The target was a DUF3303 family protein from Microbulbifer.

Target sequence: MRLMMQILIPVEKGNNAVADGTMAAAMKKFSDLAKPEAAYFFVSEGKRAAIFIFDESDQAKLVQYNEPLFAALNADVRITPVLVADELEGNL

Starting minibinder sequence: MTDEELEALAEKIRGMSNLEAAAELVEHGFAVALSPGPDGEPKLEVEIYQDLPAFLDALKDPSSPSSKAFRSPEDLARKERLRRRIQEVLAER

Structure prediction before any mutation:
Amino acid sequence: MRLMMQILIPVEKGNNAVADGTMAAAMKKFSDLAKPEAAYFFVSEGKRAAIFIFDESDQAKLVQYNEPLFAALNADVRITPVLVADELEGNL
Amino acid sequence: MTDEELEALAEKIRGMSNLEAAAELVEHGFAVALSPGPDGEPKLEVEIYQDLPAFLDALKDPSSPSSKAFRSPEDLARKERLRRRIQEVLAER
């Protein structure tokens, strides 16, 4: 199942995590585990934000992916099943 | 999703942590939101049932009866009842 994960990092926690290297470590750990097919980093609501697109069929791995984000970054996370154009049949 | 499938899912998530329940709900076509909670435990909120198979059907044949039912007031009301039932079970844990 293809998933879109959206994260939003609190301003103060995000600033501290960049300064002490925790941001880079948390992002690397997630990327090594989930191996996202796409990753986007931006600012939303004045906060550091990211979107990851990844394929996941194992519920235990999904739990494993989220734990570092909460422990390290205290992030708000939204997870939504998504489709790519090829899955929408026809020439989208 | 049938009412029987919903109740089976509701019973299954009753014994799960919030992270485990989030994974199970996504598997069954719900979107979820996880936010910081007390003592580092994430707070889980379930969002409306996404119904991706019905979305695909609506794109394929916009004039079909199933396409006209997709996102009708009746369809949205049913999907809100699904969300509320799951949210109720999460609150009962």

All structures and changes in binding described here were predicted, and none was measured.

The first mutant of the binder, E24M+V26S, came out behind the starting design in the prediction. Binder E24 had hydrogen-bonded to target Q59, and V26, also on helix 2, had rested against target L3, I79 and P81. The mutant could not be placed reliably on the target. Losing the hydrogen bond or putting a hydroxyl into a nonpolar patch could each have been responsible. The starting design remained the current lead.

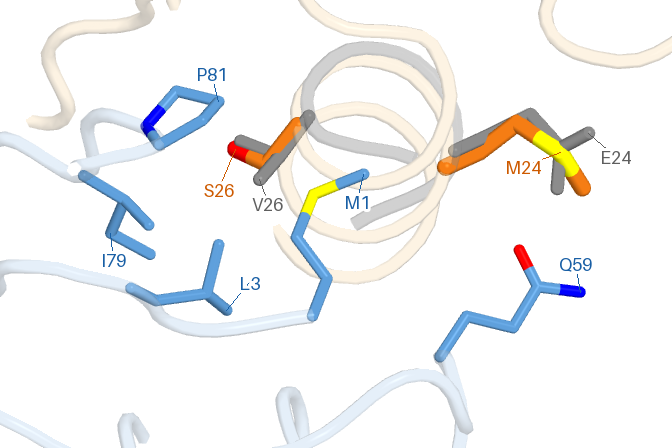
V26S and E24M near target L3, Q59, I79 and P81, with old side chains in gray, new ones in orange and target residues in blue. Here and below, any dashes link polar atoms that lie close in one sampled model; the text counts only contacts that most of the models share.

For A33R+P36Y, predicted binding was weaker. On binder strand 1, A33 had only grazed target V77 and R78, while P36 had fitted against target N74, A75 and D76. No dependable binding mode emerged, so repulsion from target R78 and crowding by the tyrosine were only possible explanations.

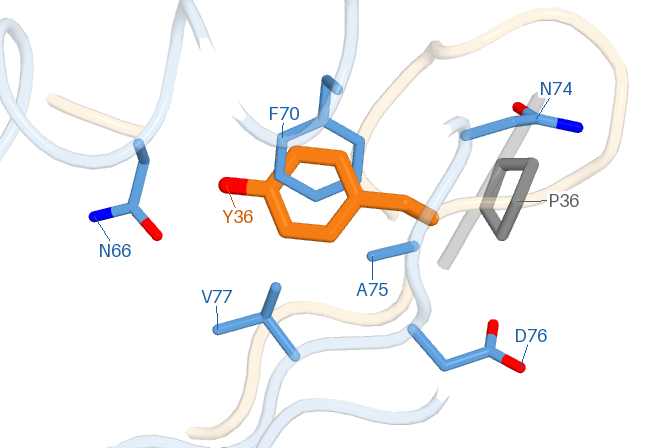
P36Y laid onto the earlier design's pose, near target F70, N74, A75 and D76.

E27A+Q50R+L52D was computed to be unfavorable. Binder E27 and Q50 had made only marginal contact, but L52 on helix 3 had lain against target P81 and L83. The mutant's placement was uncertain. A carboxylate is costly to bury against nonpolar groups, which made L52D a plausible cause, though it was not tested alone.

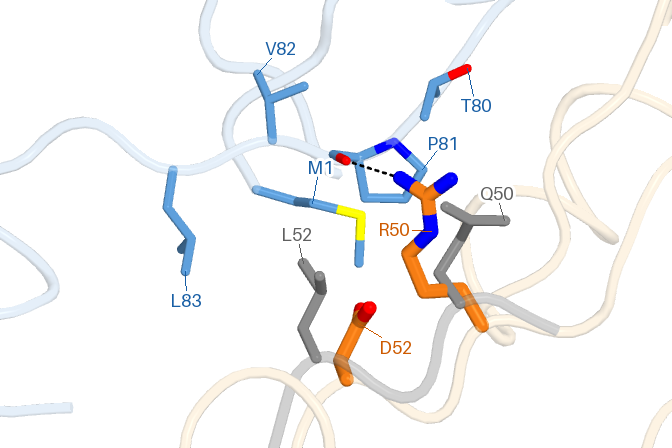
L52D and Q50R beside target T80, P81, V82 and L83.

The predicted effect of E27M was positive. The binder's glutamate on helix 2 had skimmed target M1, S57 and Q59, whereas methionine settled against target E56, S57 and L62. Binder Q50 also gained contact with target P81, and binder L52 with target V82. A flexible, uncharged side chain probably suited a site bordered by both a leucine and an acid. This mutant became the current lead.

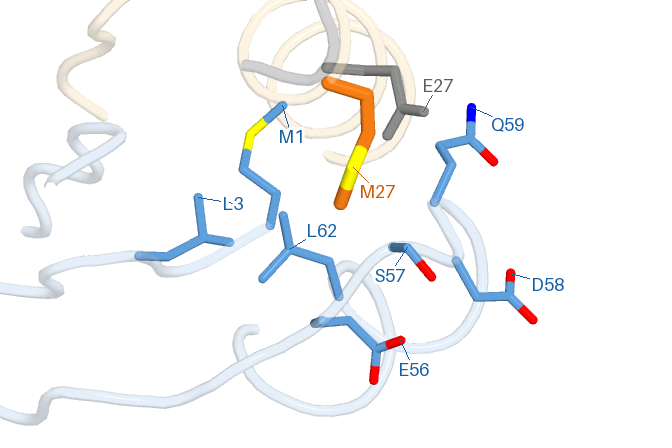
E27M among target E56, S57, Q59 and L62.

With V26I added, the design was expected to be a weaker binder. Isoleucine met the same target residues as valine, L3, L62 and I79, but neighboring binder M27 lost its contact with target L62. The extra carbon may have disturbed an already snug fit: even a conservative mutation can cost a neighbor its contact.

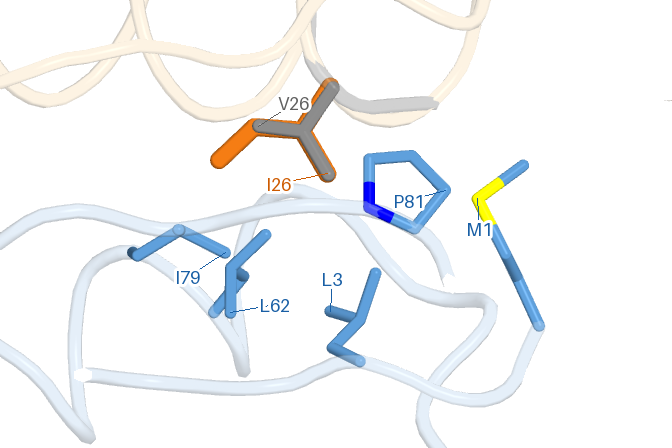
V26I facing target L3, L62 and I79.

E47D+L52D+A77E came out far behind in the prediction. On binder strand 2, D47 kept the salt bridge to target R78, and binder position 77, on helix 5, had no lasting target contact in either form. Binder D52, however, gave up leucine's contacts with target P81, V82 and L83. Binder Q50 also lost target P81, although binder L59 gained target L88. Both mutants containing L52D had now fared poorly, suggesting that this patch needed a nonpolar partner.

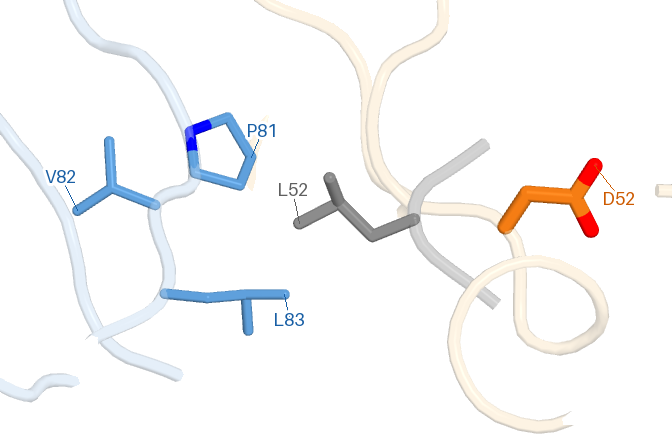
L52D next to target P81, V82 and L83.

V26L+M27R+P36S had a negative predicted effect. Binder L26 retained target L3 and I79 but not L62, and R27 exchanged methionine's contacts for a glancing one with target M1. Binder S36 hydrogen-bonded to target N74 in place of proline's broader fit. New contacts from binder V32 and L59, to target I79 and L88 respectively, did not compensate. Reduced coverage of target L62 may have mattered, but the three mutations could not be separated.

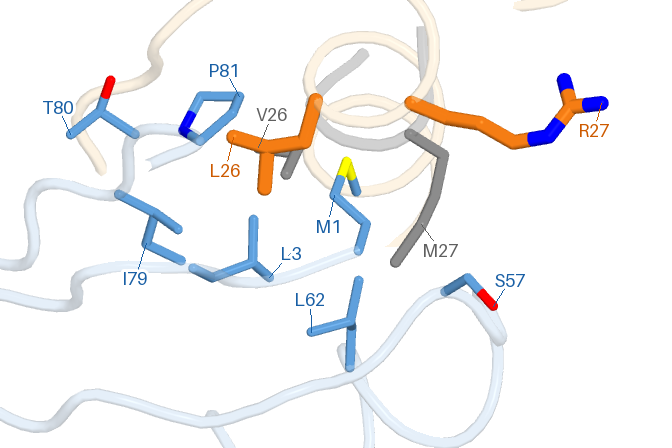
V26L and M27R near target M1, L3, L62 and I79.

Predicted binding was stronger for A31S+L59V, and both mutations were carried forward. On binder strand 1, serine kept alanine's contact with target T80 and added a hydrogen bond to it. On helix 3, binder V59 touched target N91 where leucine had touched L92, while binder Q50 lost target P81. Pairing a small hydroxyl with threonine made chemical sense, though either mutation could have supplied the gain.

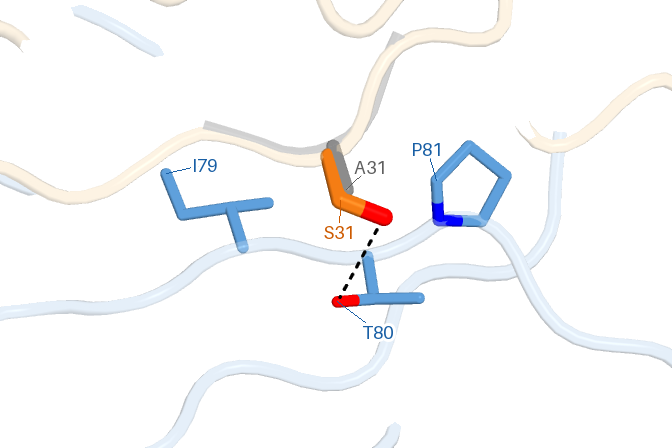
A31S alongside target I79, T80 and P81.

M27A was computed to be unfavorable relative to the current lead. Alanine lost methionine's hold on target E56, S57 and L62 and merely brushed M1 and Q59. Binder V26 also lost target L62, binder L52 lost target V82, and binder S31 lost its hydrogen bond, though binder L19 gained target V63. This single mutation suggested that position 27 needed reach as well as a lack of charge.

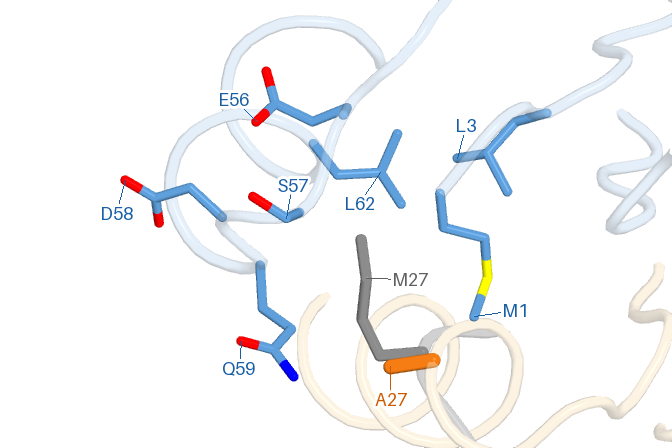
M27A near target M1, E56, S57, Q59 and L62.

A23S+L34F+S35T was expected to be a much weaker binder. Binder A23, on helix 2, had nestled against target Q59 and L62. On strand 1, binder L34 had formed a backbone hydrogen bond with target V77, and S35 had lightly met target F70 and D76. The mutant gave no trustworthy complex. Added polarity at position 23 or added bulk along the paired strand might have been to blame.

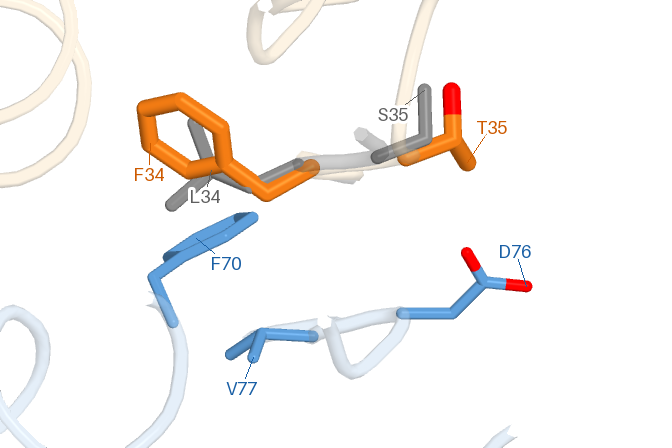
L34F and S35T beside target F70, D76 and V77.

E41N left predicted binding essentially unchanged. Binder E41, on strand 2, had scarcely reached target F70, and asparagine made no persistent contact. The position seemed too peripheral for this swap to matter, and the current lead kept its glutamate.

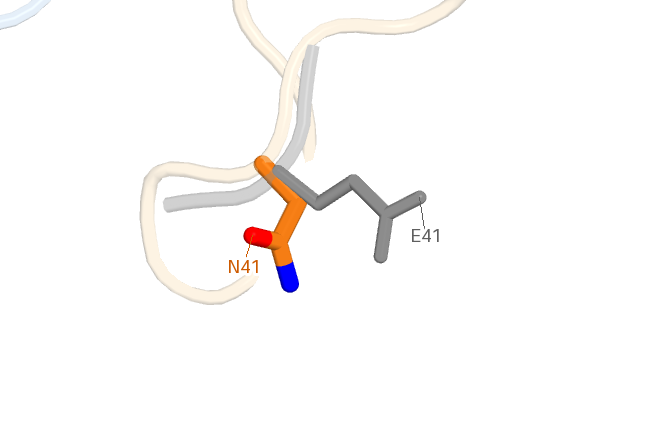
E41N, with no target residue close enough to be drawn.

P42M came out behind in the prediction. Both side chains, on binder strand 2, leaned on target F70. Elsewhere, binder L19 gained target V63 and binder V59 gained target L92, while binder L56 lost target L88. These contacts did not clearly explain the result; proline's restraint on the backbone may have been useful.

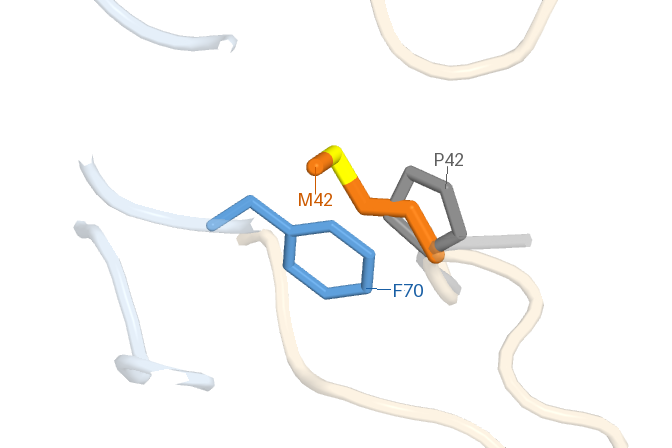
P42M against target F70.

The predicted effect of V32F was strongly negative. Binder V32 had joined strand 1 to target I79 through a backbone hydrogen bond, and with phenylalanine no reliable arrangement was found. Valine favors strand geometry and takes little room, so the large ring may have kept the two backbones from pairing.

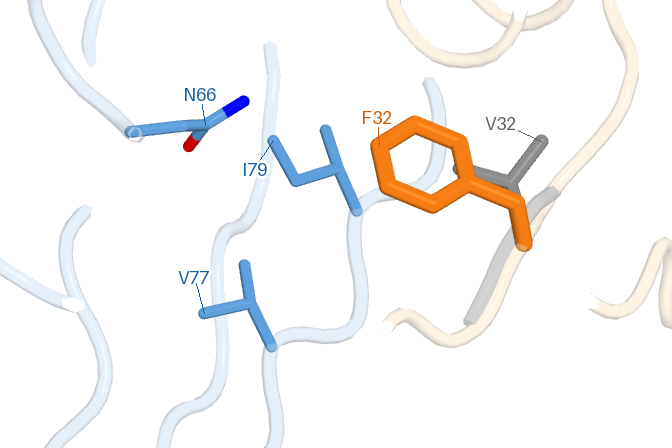
V32F near target N66, V77 and I79.

For E47Y+L56Y+V59H, predicted binding was weaker. Binder Y47 lay against target R78 but could not reproduce glutamate's salt bridge. Binder Y56 kept target L88 and added G90 and L92, binder H59 met target L88 instead of N91, and binder L19 gained target V63. Wider contact thus did not ensure a better prediction, perhaps because the lost charge pair outweighed it or the rings fitted poorly.

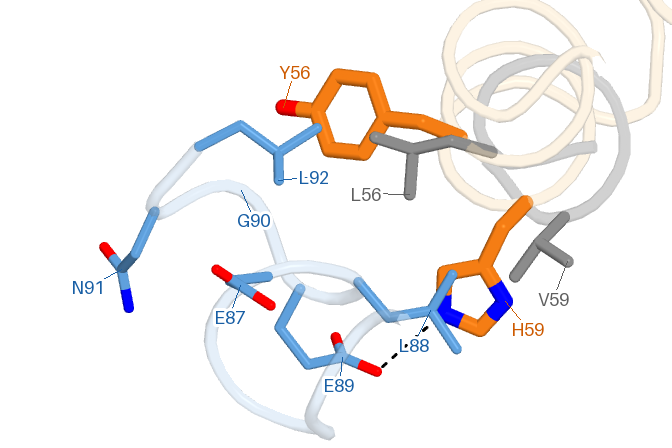
L56Y and V59H beside target L88, G90, N91 and L92.

F55Y+L56I was computed to be favorable and became the current lead. On binder helix 3, Y55 kept phenylalanine's contacts with target L83 and L88, while I56 met target L83 instead of L88. Binder V59 picked up target L88, and binder Q50 regained target P81. The helix may have seated better, although neither mutation was isolated. Binder S31 lost its hydrogen bond to target T80, so that bond was apparently dispensable here.

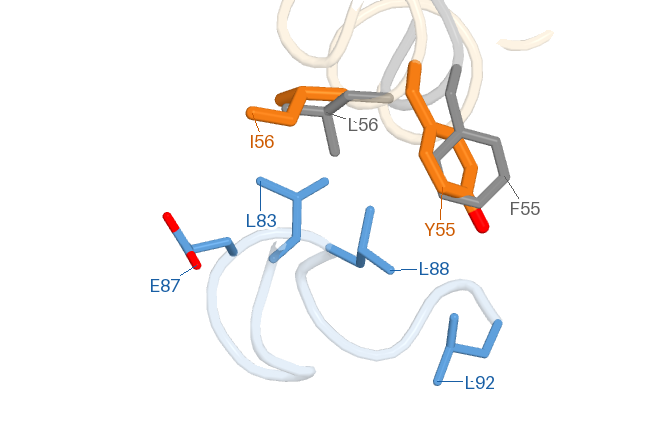
L56I and F55Y near target L83, E87, L88 and L92.

E45I+I48S+L82M came out ahead in the prediction and was kept. Binder positions 45 and 48, on strand 2, and 82, on helix 5, made no sustained target contact before or after. The one new contact was between binder A33 and target R78. An indirect effect on the binder's fold was possible, but the contacts left the gain largely unexplained.

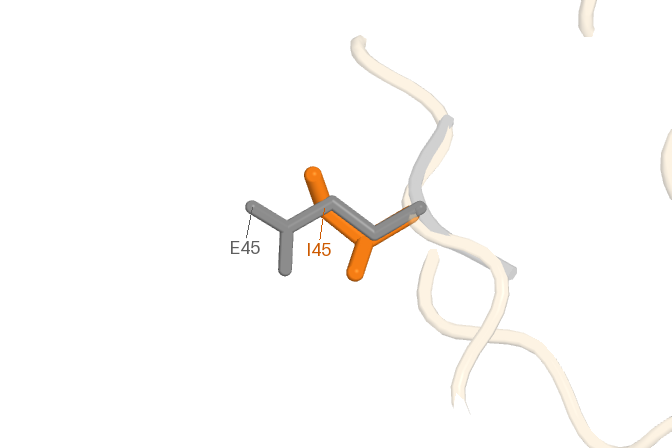
E45I, with no target residue near enough to be shown.

The best design overall carried E27M+A31S+E45I+I48S+F55Y+L56I+L59V+L82M. Its predicted binding was far stronger than that of the starting design, and its interface was modelled with confidence.

Final sequence: MTDEELEALAEKIRGMSNLEAAAELVMHGFSVALSPGPDGEPKLIVESYQDLPAYIDAVKDPSSPSSKAFRSPEDLARKERMRRRIQEVLAER

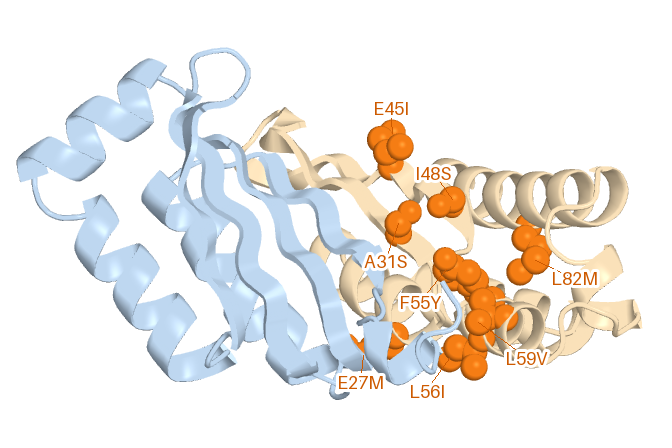
The whole final complex, with the target in pale blue, the binder in pale orange and side chains that differ from the start as orange spheres.

Taken together, the predictions favored a binder that paired a strand with the target and flanked it with mostly nonpolar helical contacts. The backbones of binder V32 and L34 bonded to target I79 and V77, with compact valine much preferred to phenylalanine at position 32. Around them, the best design had a small S31 at target T80, an acidic E47 opposite target R78, and prolines at 36 and 42 against target N74 to D76 and F70, respectively.

On binder helix 2, the predictions favored valine at 26 for target L3, L62 and I79, and a long, uncharged methionine at 27 for target E56, S57 and L62. Binder L19 and a small A23 completed that face. On helix 3, they favored leucine at 52 for target P81 to L83, with Y55, I56 and V59 together covering target L83, L88 and N91.

The clearest things to avoid in the binder, each unfavorable on its own in the prediction, were phenylalanine at 32, isoleucine at 26, alanine at 27 and methionine at 42. Aspartate at 52, arginine at 27 and loss of the acid at 47 also looked unfavorable, though that evidence came only from combined mutations.